Student: The target is the flagellar secretion chaperone FliS from Actinomycetota: MSSYAAPRAARDAYRDNAVLTASPAGLVVMLYDGIGRFLRQAAAAMEDGDRATASARMQRAEAIISELQVTLDHERGGEISGRLAEIYGFWRRHLDAARVEQDPTKLRHVISQAAELRGAFAAISG

The starting nanobody, numbered sequentially along its chain, is: EVQLLESGGGLVQPGGSLRLSCAASGRTSSIRIMGWFRQAPGKGREFVATINLIFDTIYYGDSVKGRFTISRDNSKNTAYLQMNSLRAEDTAVYYCAAMKRLLGRGVVSEEYDYWGQGTQVTVSS

Folding the sequences together gives this model.
């Protein structure tokens, strides 16, 4: 477990959504799973030379990253929310580079980091 | 700015079918969820169907589940509502709605940022 996996601090990193009844950690797990799924599809499309499909799948992942960024609660989450914001910024820049270079290894790097964060949040959602 | 325009409403007999369309224009790339609501005279707005444009998840109101199908085109500029096995109680003005936020089920009207003008559906023998 990484240091950011402290249950209550990670739980406080995201704003509650009064309309959704799922826990913030459970919602974040679903978003990380989506990033992984769409970037795997994009990587496969890049390997097939299908630039249009790769771009479309990356756009879905980028929309998810944007949602993660706007839902951070920096007052309650403190240092953890700040660290997550830095990771999300890195992901956006890394995806930009992957798109220009058509480099699926950069997509797999983001996939790996999302899976690691997903595991930490899943441990505190259940 | 997003504008939504519904079409396809009309008069139909019970058991019949209609297909509603909602064309989005303006800054449509920010839309995350599109949905349909309806309002019968003297009633509040009722949730009908919603589709998440990122995850493709779909929800239906209990009264229409199994009879109505929501879909969208690949451009994400148009949503459709296929209405089958129509009943008198389906008579209402149908509104298309869109929201920019991804985290929401889209089942309550307060979640939506943009609304169409509505199209009348009348189911009468």
């Amino acid at each position: 477990m990484s240091s950011y996996a402290a249950p209550r601090a990670a739980r406080d990193a995201y704003r509650d959504n009064a309309v959704l009844t799922a826990s913030p950690a459970g919602l974040v797990v679903m978003l990380y799973d989506g990033i992984g799924r769409f970037l795997r599809q994009a990587a496969a499309a890049m390997e097939d030379g299908d630039r249009a499909t790769a771009s479309a799948r990356m756009q879905r992942a980028e929309a998810i990253i944007s949602e993660l960024q706007v839902t951070l609660d920096h007052e309650r989450g403190g240092e953890i929310s700040g660290r997550l914001a830095e990771i999300y910024g890195f992901w956006r820049r890394h995806l930009d580079a992957a798109r220009v270079e058509q480099d699926p290894t950069k997509l797999r790097h983001v996939i790996s980091q999302a899976a690691e964060l997903r595991g930490a949040f899943a441990a505190i959602s259940g | 700015e997003v504008q939504l325009l519904e079409s396809g409403g009309g008069l139909v007999q019970p058991g019949g079918s209609l297909r509603l369309s909602c064309a989005a224009s303006g800054r449509t790339s920010s839309i995350r969820i599109m949905g349909w609501f309806r309002q019968a005279p003297g009633k509040g707005r009722e949730f009908v169907a919603t589709i998440n444009l990122i995850f493709d998840t779909i929800y239906y109101g209990d009264s229409v589940k199994g009879r109505f199908t929501i879909s969208r085109d690949n451009s994400k500029n148009t949503a459709y509502l296929q209405m089958n096995s129509l009943r008198a109680e389906d008579t209402a003005v149908y509104y298309c709605a869109a929201m920019k936020r991804l985290l929401g089920r889209g089942v309550v009207s307060e979640e939506y940022d943009y609304w169409g003008q509505g199209t009348q559906v009348t189911v009468s023998s």

Tutor: All structures and binding outcomes here are predictions, with no experiments behind them.

Student: Does G106Y improve the binder's affinity?

Tutor: Yes, predicted affinity improves. Gly106 in the binder's CDR3 has no lasting contact, whereas tyrosine rests against target Asn17. The binder shifts, and its Leu103 also reaches target Val19. The added contact surface probably explains the gain, and this design becomes the parent sequence.

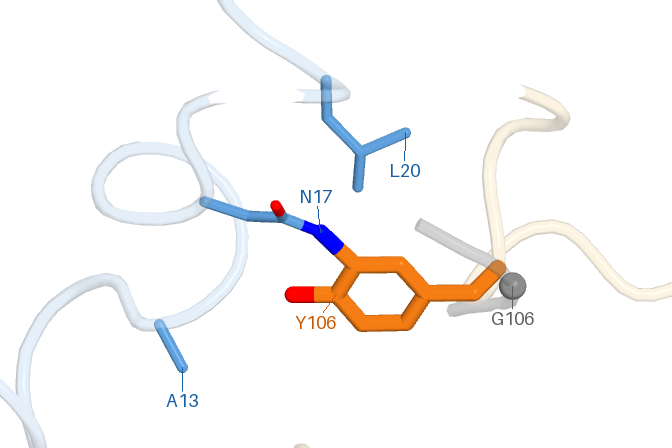
G106Y near target Ala13, Asn17 and Leu20, with the old binder overlaid on the new pose (old side chain gray, new orange, target residues blue). Dashes in these pictures mark polar contacts in a single prediction; the text counts only contacts that most of the models share.

Student: Does I54Q/Y59P/L103F hurt or help?

Tutor: It hurts predicted binding badly. In the parent, binder Ile54 lies against target Ala63 and Ile64, and binder Leu103 against target Val19 and Leu31, while binder Tyr59 has no stable contact. The variant cannot be placed reliably. Added polarity, a backbone constrained by proline or a bulkier ring could each be responsible.

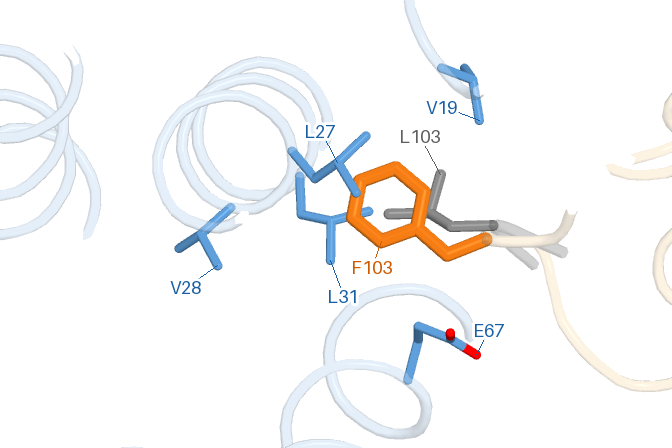
L103F overlaid on the earlier pose, near target Val19, Leu27, Leu31 and Glu67.

Student: Is D56N/Y59F/L102Q an improvement or a regression?

Tutor: A large predicted regression, with no dependable binding arrangement. Binder Asp56 loses the charge that pairs with target Arg60, and binder Leu102, which sits against target Ile64 and Glu67, turns polar. Either could matter, but their effects cannot be separated from each other or from Y59F.

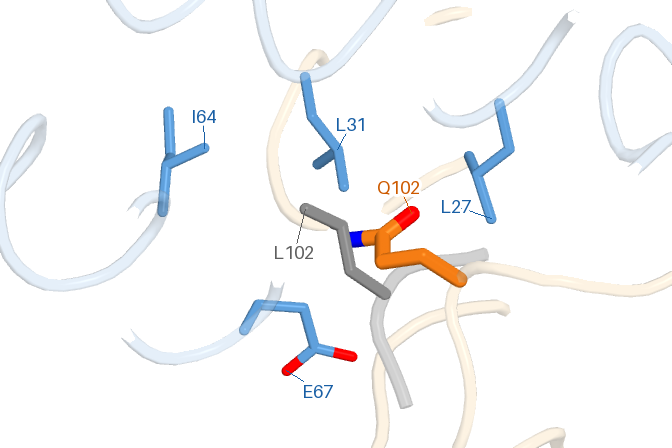
L102Q beside target Leu27, Leu31, Ile64 and Glu67.

Student: Does R105N raise affinity?

Tutor: No, predicted affinity drops. Binder Arg105 leans on target Leu20, while the shorter asparagine only grazes target Asn17. The binder moves, bringing its Tyr59 against target Asp16, but that apparently fails to replace the Leu20 contact in this parent.

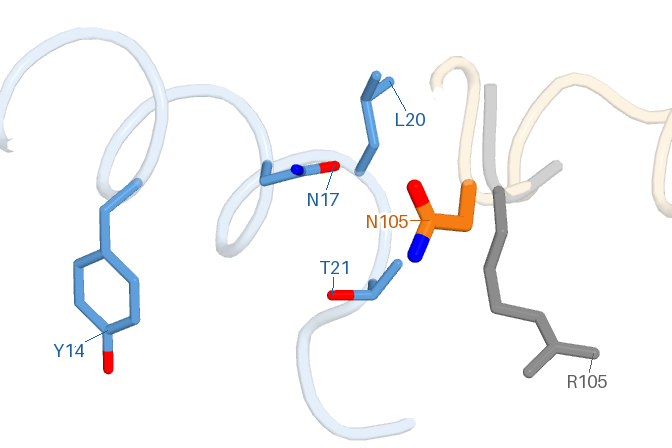
R105N near target Tyr14, Asn17, Leu20 and Thr21.

Student: Say whether F55I hurts or helps.

Tutor: It hurts greatly in the prediction, leaving no trustworthy pose. Phe55 in the binder's CDR2 nestles among target Leu31, Phe38 and Ile64. Isoleucine is also hydrophobic, so this helical surface probably needs the ring's reach and flat shape.

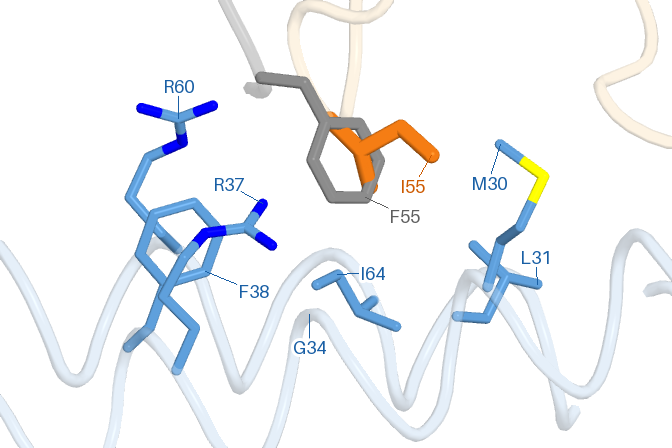
F55I among target Leu31, Gly34, Phe38 and Ile64.

Student: How does R101H compare with the parent sequence?

Tutor: It is a severe predicted regression. Binder Arg101 lies along target Glu67 and Val70 and forms a salt bridge with that glutamate. Histidine is shorter and mostly neutral, so it probably cannot do the same job, and no convincing complex emerges.

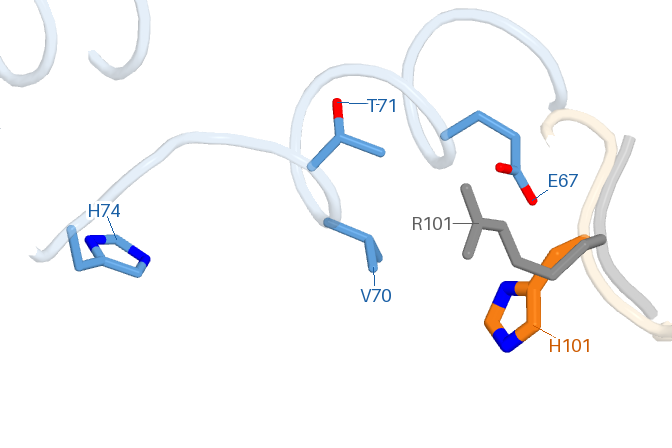
R101H near target Glu67, Val70, Thr71 and His74.

Student: Does D56L improve affinity?

Tutor: No, predicted affinity falls steeply, and the binder's placement becomes uncertain. Leucine cannot form the salt bridge from binder Asp56 to target Arg60. Because this substitution stands alone, it is better evidence that the position needs a negative charge.

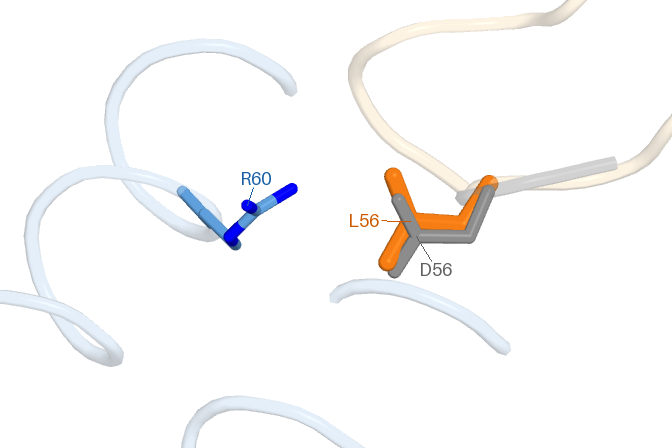
D56L beside target Arg60.

Student: Does T57S/M99L/D113H help or hurt?

Tutor: It helps predicted binding. None of these binder positions holds a steady contact before or after. The pose changes and binder Leu103 leaves target Val19, so the contacts do not explain the gain. All three substitutions pass into the parent sequence.

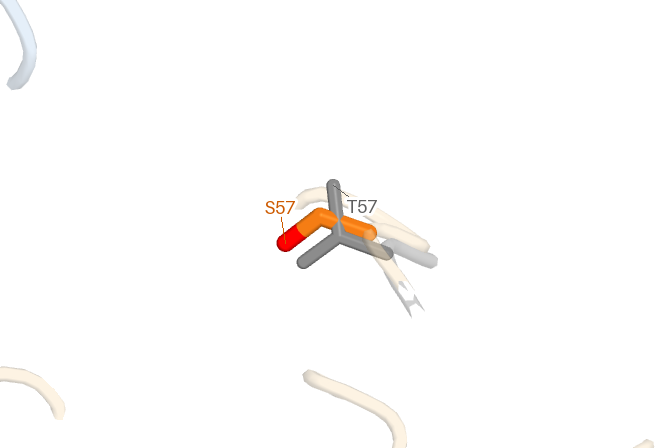
T57S, with no target residue close enough to be drawn.

Student: Is G104L/R105N/E111N a step forward or back?

Tutor: Forward, by prediction, and it becomes the parent sequence. As the binder shifts, its residue 104 trades a glancing contact with target Leu20 for one with Val19. Binder Asn105 settles against target Leu20, while binder position 111 has no stable contact either way.

R105N alone was unfavorable earlier, but here Arg105 has already lost its hold on Leu20, so replacing it may cost little. A substitution's effect can depend on its surroundings, though none of these three can be credited individually.

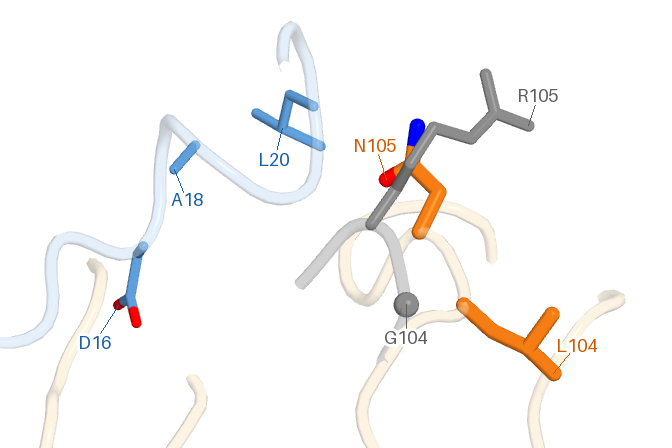
R105N and G104L near target Asp16, Ala18 and Leu20.

Student: Does L103S strengthen binding?

Tutor: No, predicted affinity drops sharply. Binder Leu103 fits against target Leu27, Leu31 and Glu67. Serine keeps the backbone hydrogen bond to Glu67 and adds another hydrogen bond to it, but gives up the packing. The binder shifts, and its Ile54, Arg101 and Leu102 lose packing too. The polar bond seems a poor exchange for hydrophobic contact.

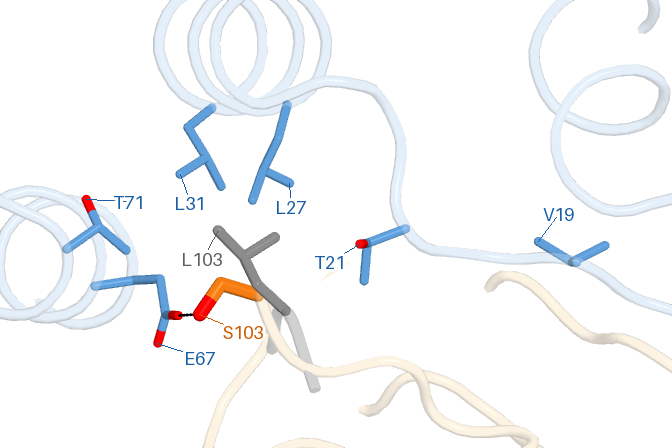
L103S near target Leu27, Leu31, Glu67 and Thr71.

Student: Does L103F on its own hurt or help?

Tutor: It hurts modelled binding severely. The ring still meets target Leu27 and Leu31 and adds Val19, but the contacts with target Glu67 disappear, including the backbone hydrogen bond. Binder Ile54, Phe55 and Leu102 lose packing against target Arg60, Gly34 and Ile64, respectively. The extra bulk probably pushes the binder out of position.

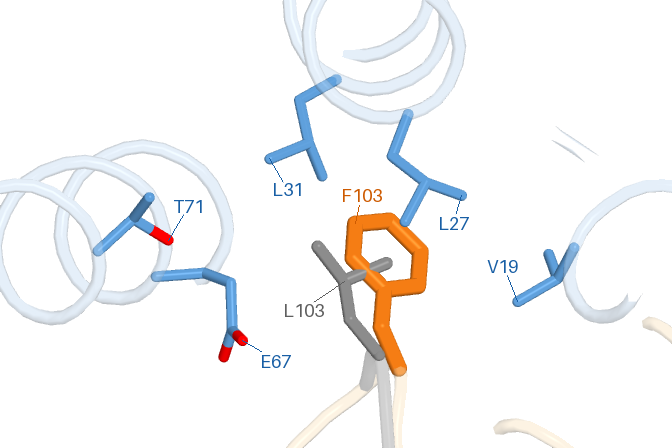
L103F near target Val19, Leu27, Leu31 and Glu67.

Student: Is F55W/D56E/Y106R better or worse than the parent?

Tutor: Far worse in predicted binding. Binder Trp55 keeps target Leu31 and Ile64 but loses Gly34 and Phe38, the latter now met by binder Ile54. Binder Glu56 preserves the salt bridge to target Arg60. Binder Tyr106 hydrogen-bonds to the backbone of target Asp16 and rests on Val19, whereas arginine merely brushes target Asp16 and Asn17. The losses at 55 and 106 are plausible causes, though neither is isolated.

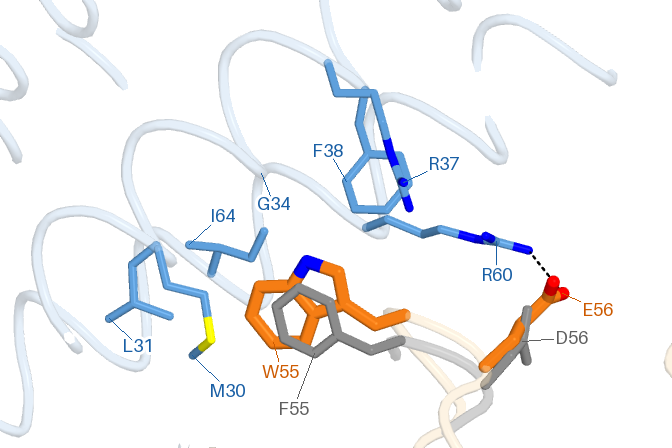
F55W and D56E near target Leu31, Phe38, Arg60 and Ile64.

Student: Does I58L improve affinity?

Tutor: No, predicted affinity is about steady. Binder Ile58 only skims target Asp16, and leucine has no lasting contact, so little seems to be at stake. The parent keeps isoleucine.

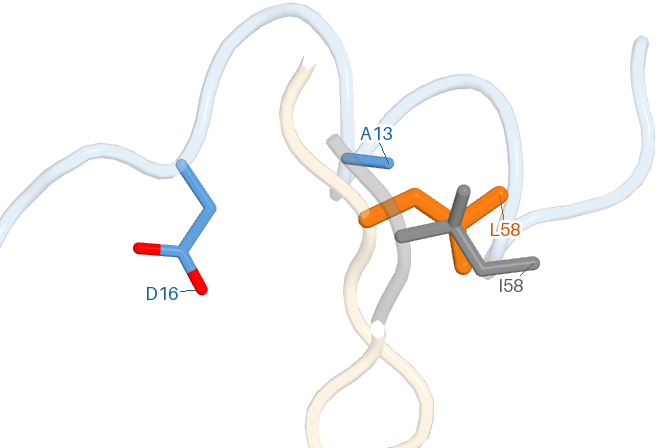
I58L near target Ala13 and Asp16.

Student: Say whether F55Y/S57T/I58T helps or hurts.

Tutor: It hurts heavily, with no reliable complex predicted. Tyrosine brings a hydroxyl to the hydrophobic patch occupied by binder Phe55. Binder Ser57 hydrogen-bonds to target Asp16 in this parent, which threonine might disturb, while binder Ile58 has only its faint contact to lose. The blame cannot be assigned to one substitution.

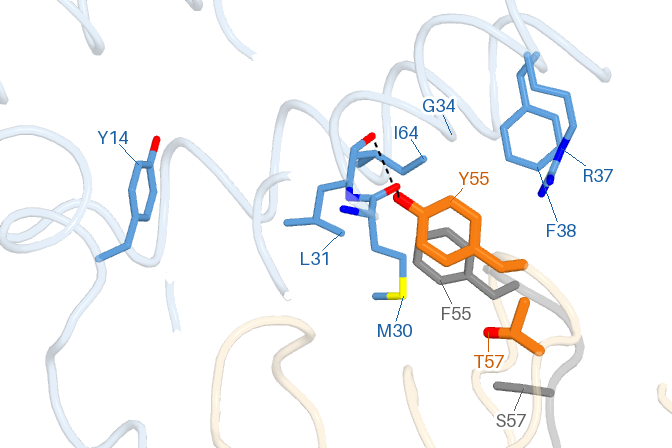
F55Y and S57T near target Tyr14, Leu31, Phe38 and Ile64.

Student: Is F55T/S57Q/L103S an improvement or a regression?

Tutor: A major predicted regression, again without a credible pose. Binder Phe55 and Leu103, which both contact target Leu31, become small and polar, and the serine bonded to target Asp16 is replaced. L103S is already very damaging alone, so this says little about the other two.

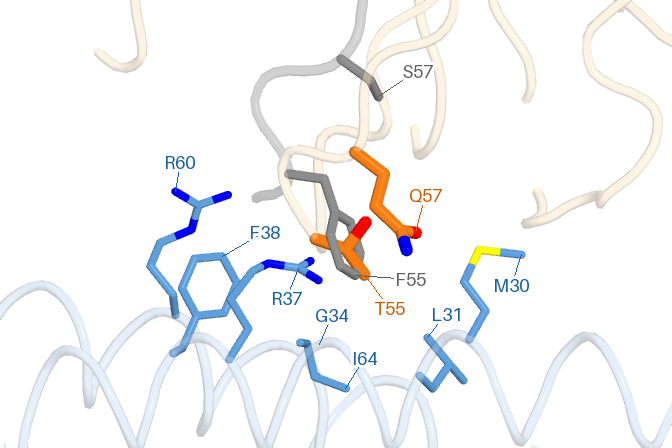
F55T and S57Q near target Leu31, Phe38, Arg60 and Ile64.

Student: Does I54V/S57K/I58R increase affinity?

Tutor: No, computed affinity falls a long way. Binder Val54 keeps the backbone hydrogen bond to target Arg60 and the contact with Ile64, but loses isoleucine's packing against Arg60 and Ala63. Binder Lys57 and Arg58 do not engage target Asp16, despite their opposite charge to it. Binder Phe55 also leaves target Gly34, and binder Asp62 approaches the similarly charged target Asp12. Looser packing, the lost hydrogen bond and repulsion may all contribute.

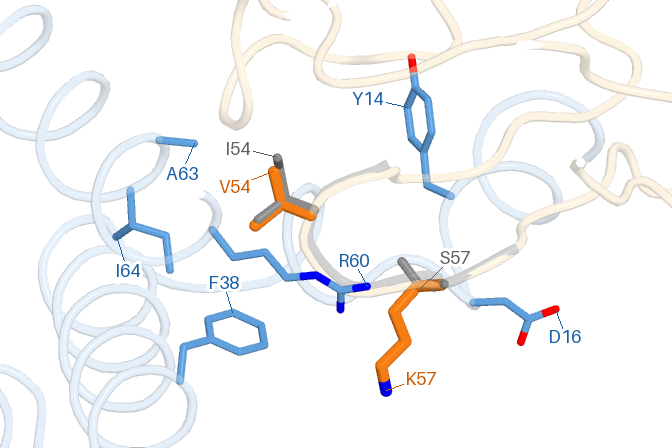
I54V and S57K near target Asp16, Arg60, Ala63 and Ile64.

Student: Which design is best overall?

Tutor: The one carrying T57S/M99L/G104L/R105N/G106Y/E111N/D113H. Its interface is modelled with confidence, and its predicted binding is far better than the starting nanobody's: EVQLLESGGGLVQPGGSLRLSCAASGRTSSIRIMGWFRQAPGKGREFVATINLIFDSIYYGDSVKGRFTISRDNSKNTAYLQMNSLRAEDTAVYYCAALKRLLLNYVVSENYHYWGQGTQVTVSS

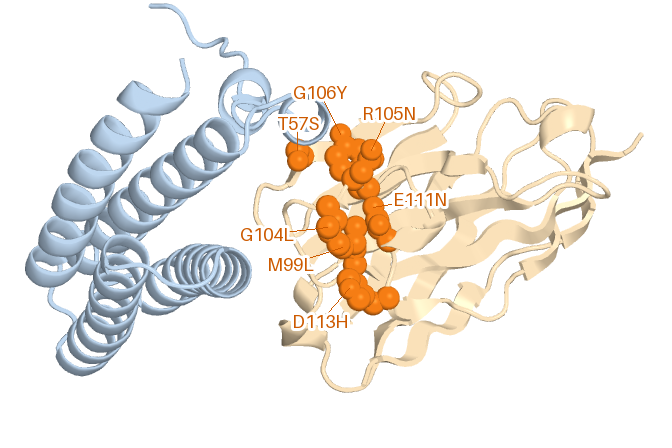
The final complex, with the target pale blue, the binder pale orange and side chains that differ from the start as orange spheres.

Student: What does this target want from a binder?

Tutor: The predictions favor a closely fitted hydrophobic center on the target's helices. Binder Phe55 covers target Leu31, Gly34, Phe38 and Ile64, and binder Leu103 covers target Leu27 and Leu31. Binder Ile54 and Leu102 both meet target Ile64, though they are varied only alongside other substitutions. Around this center, the predictions favor an acid at binder 56 for target Arg60 and arginine at binder 101 for target Glu67, with backbone hydrogen bonds to the same target residues.

At the edge, they favor tyrosine at binder 106, near target Asp16 and Val19. Binder Ser57 and Asn105 add contacts with target Asp16 and Leu20, but their individual value is less certain. The predicted gains all leave the central residues unchanged. The changes to avoid are removing either salt bridge, making the center polar, or altering the size of Phe55 or Leu103, even with another hydrophobic side chain.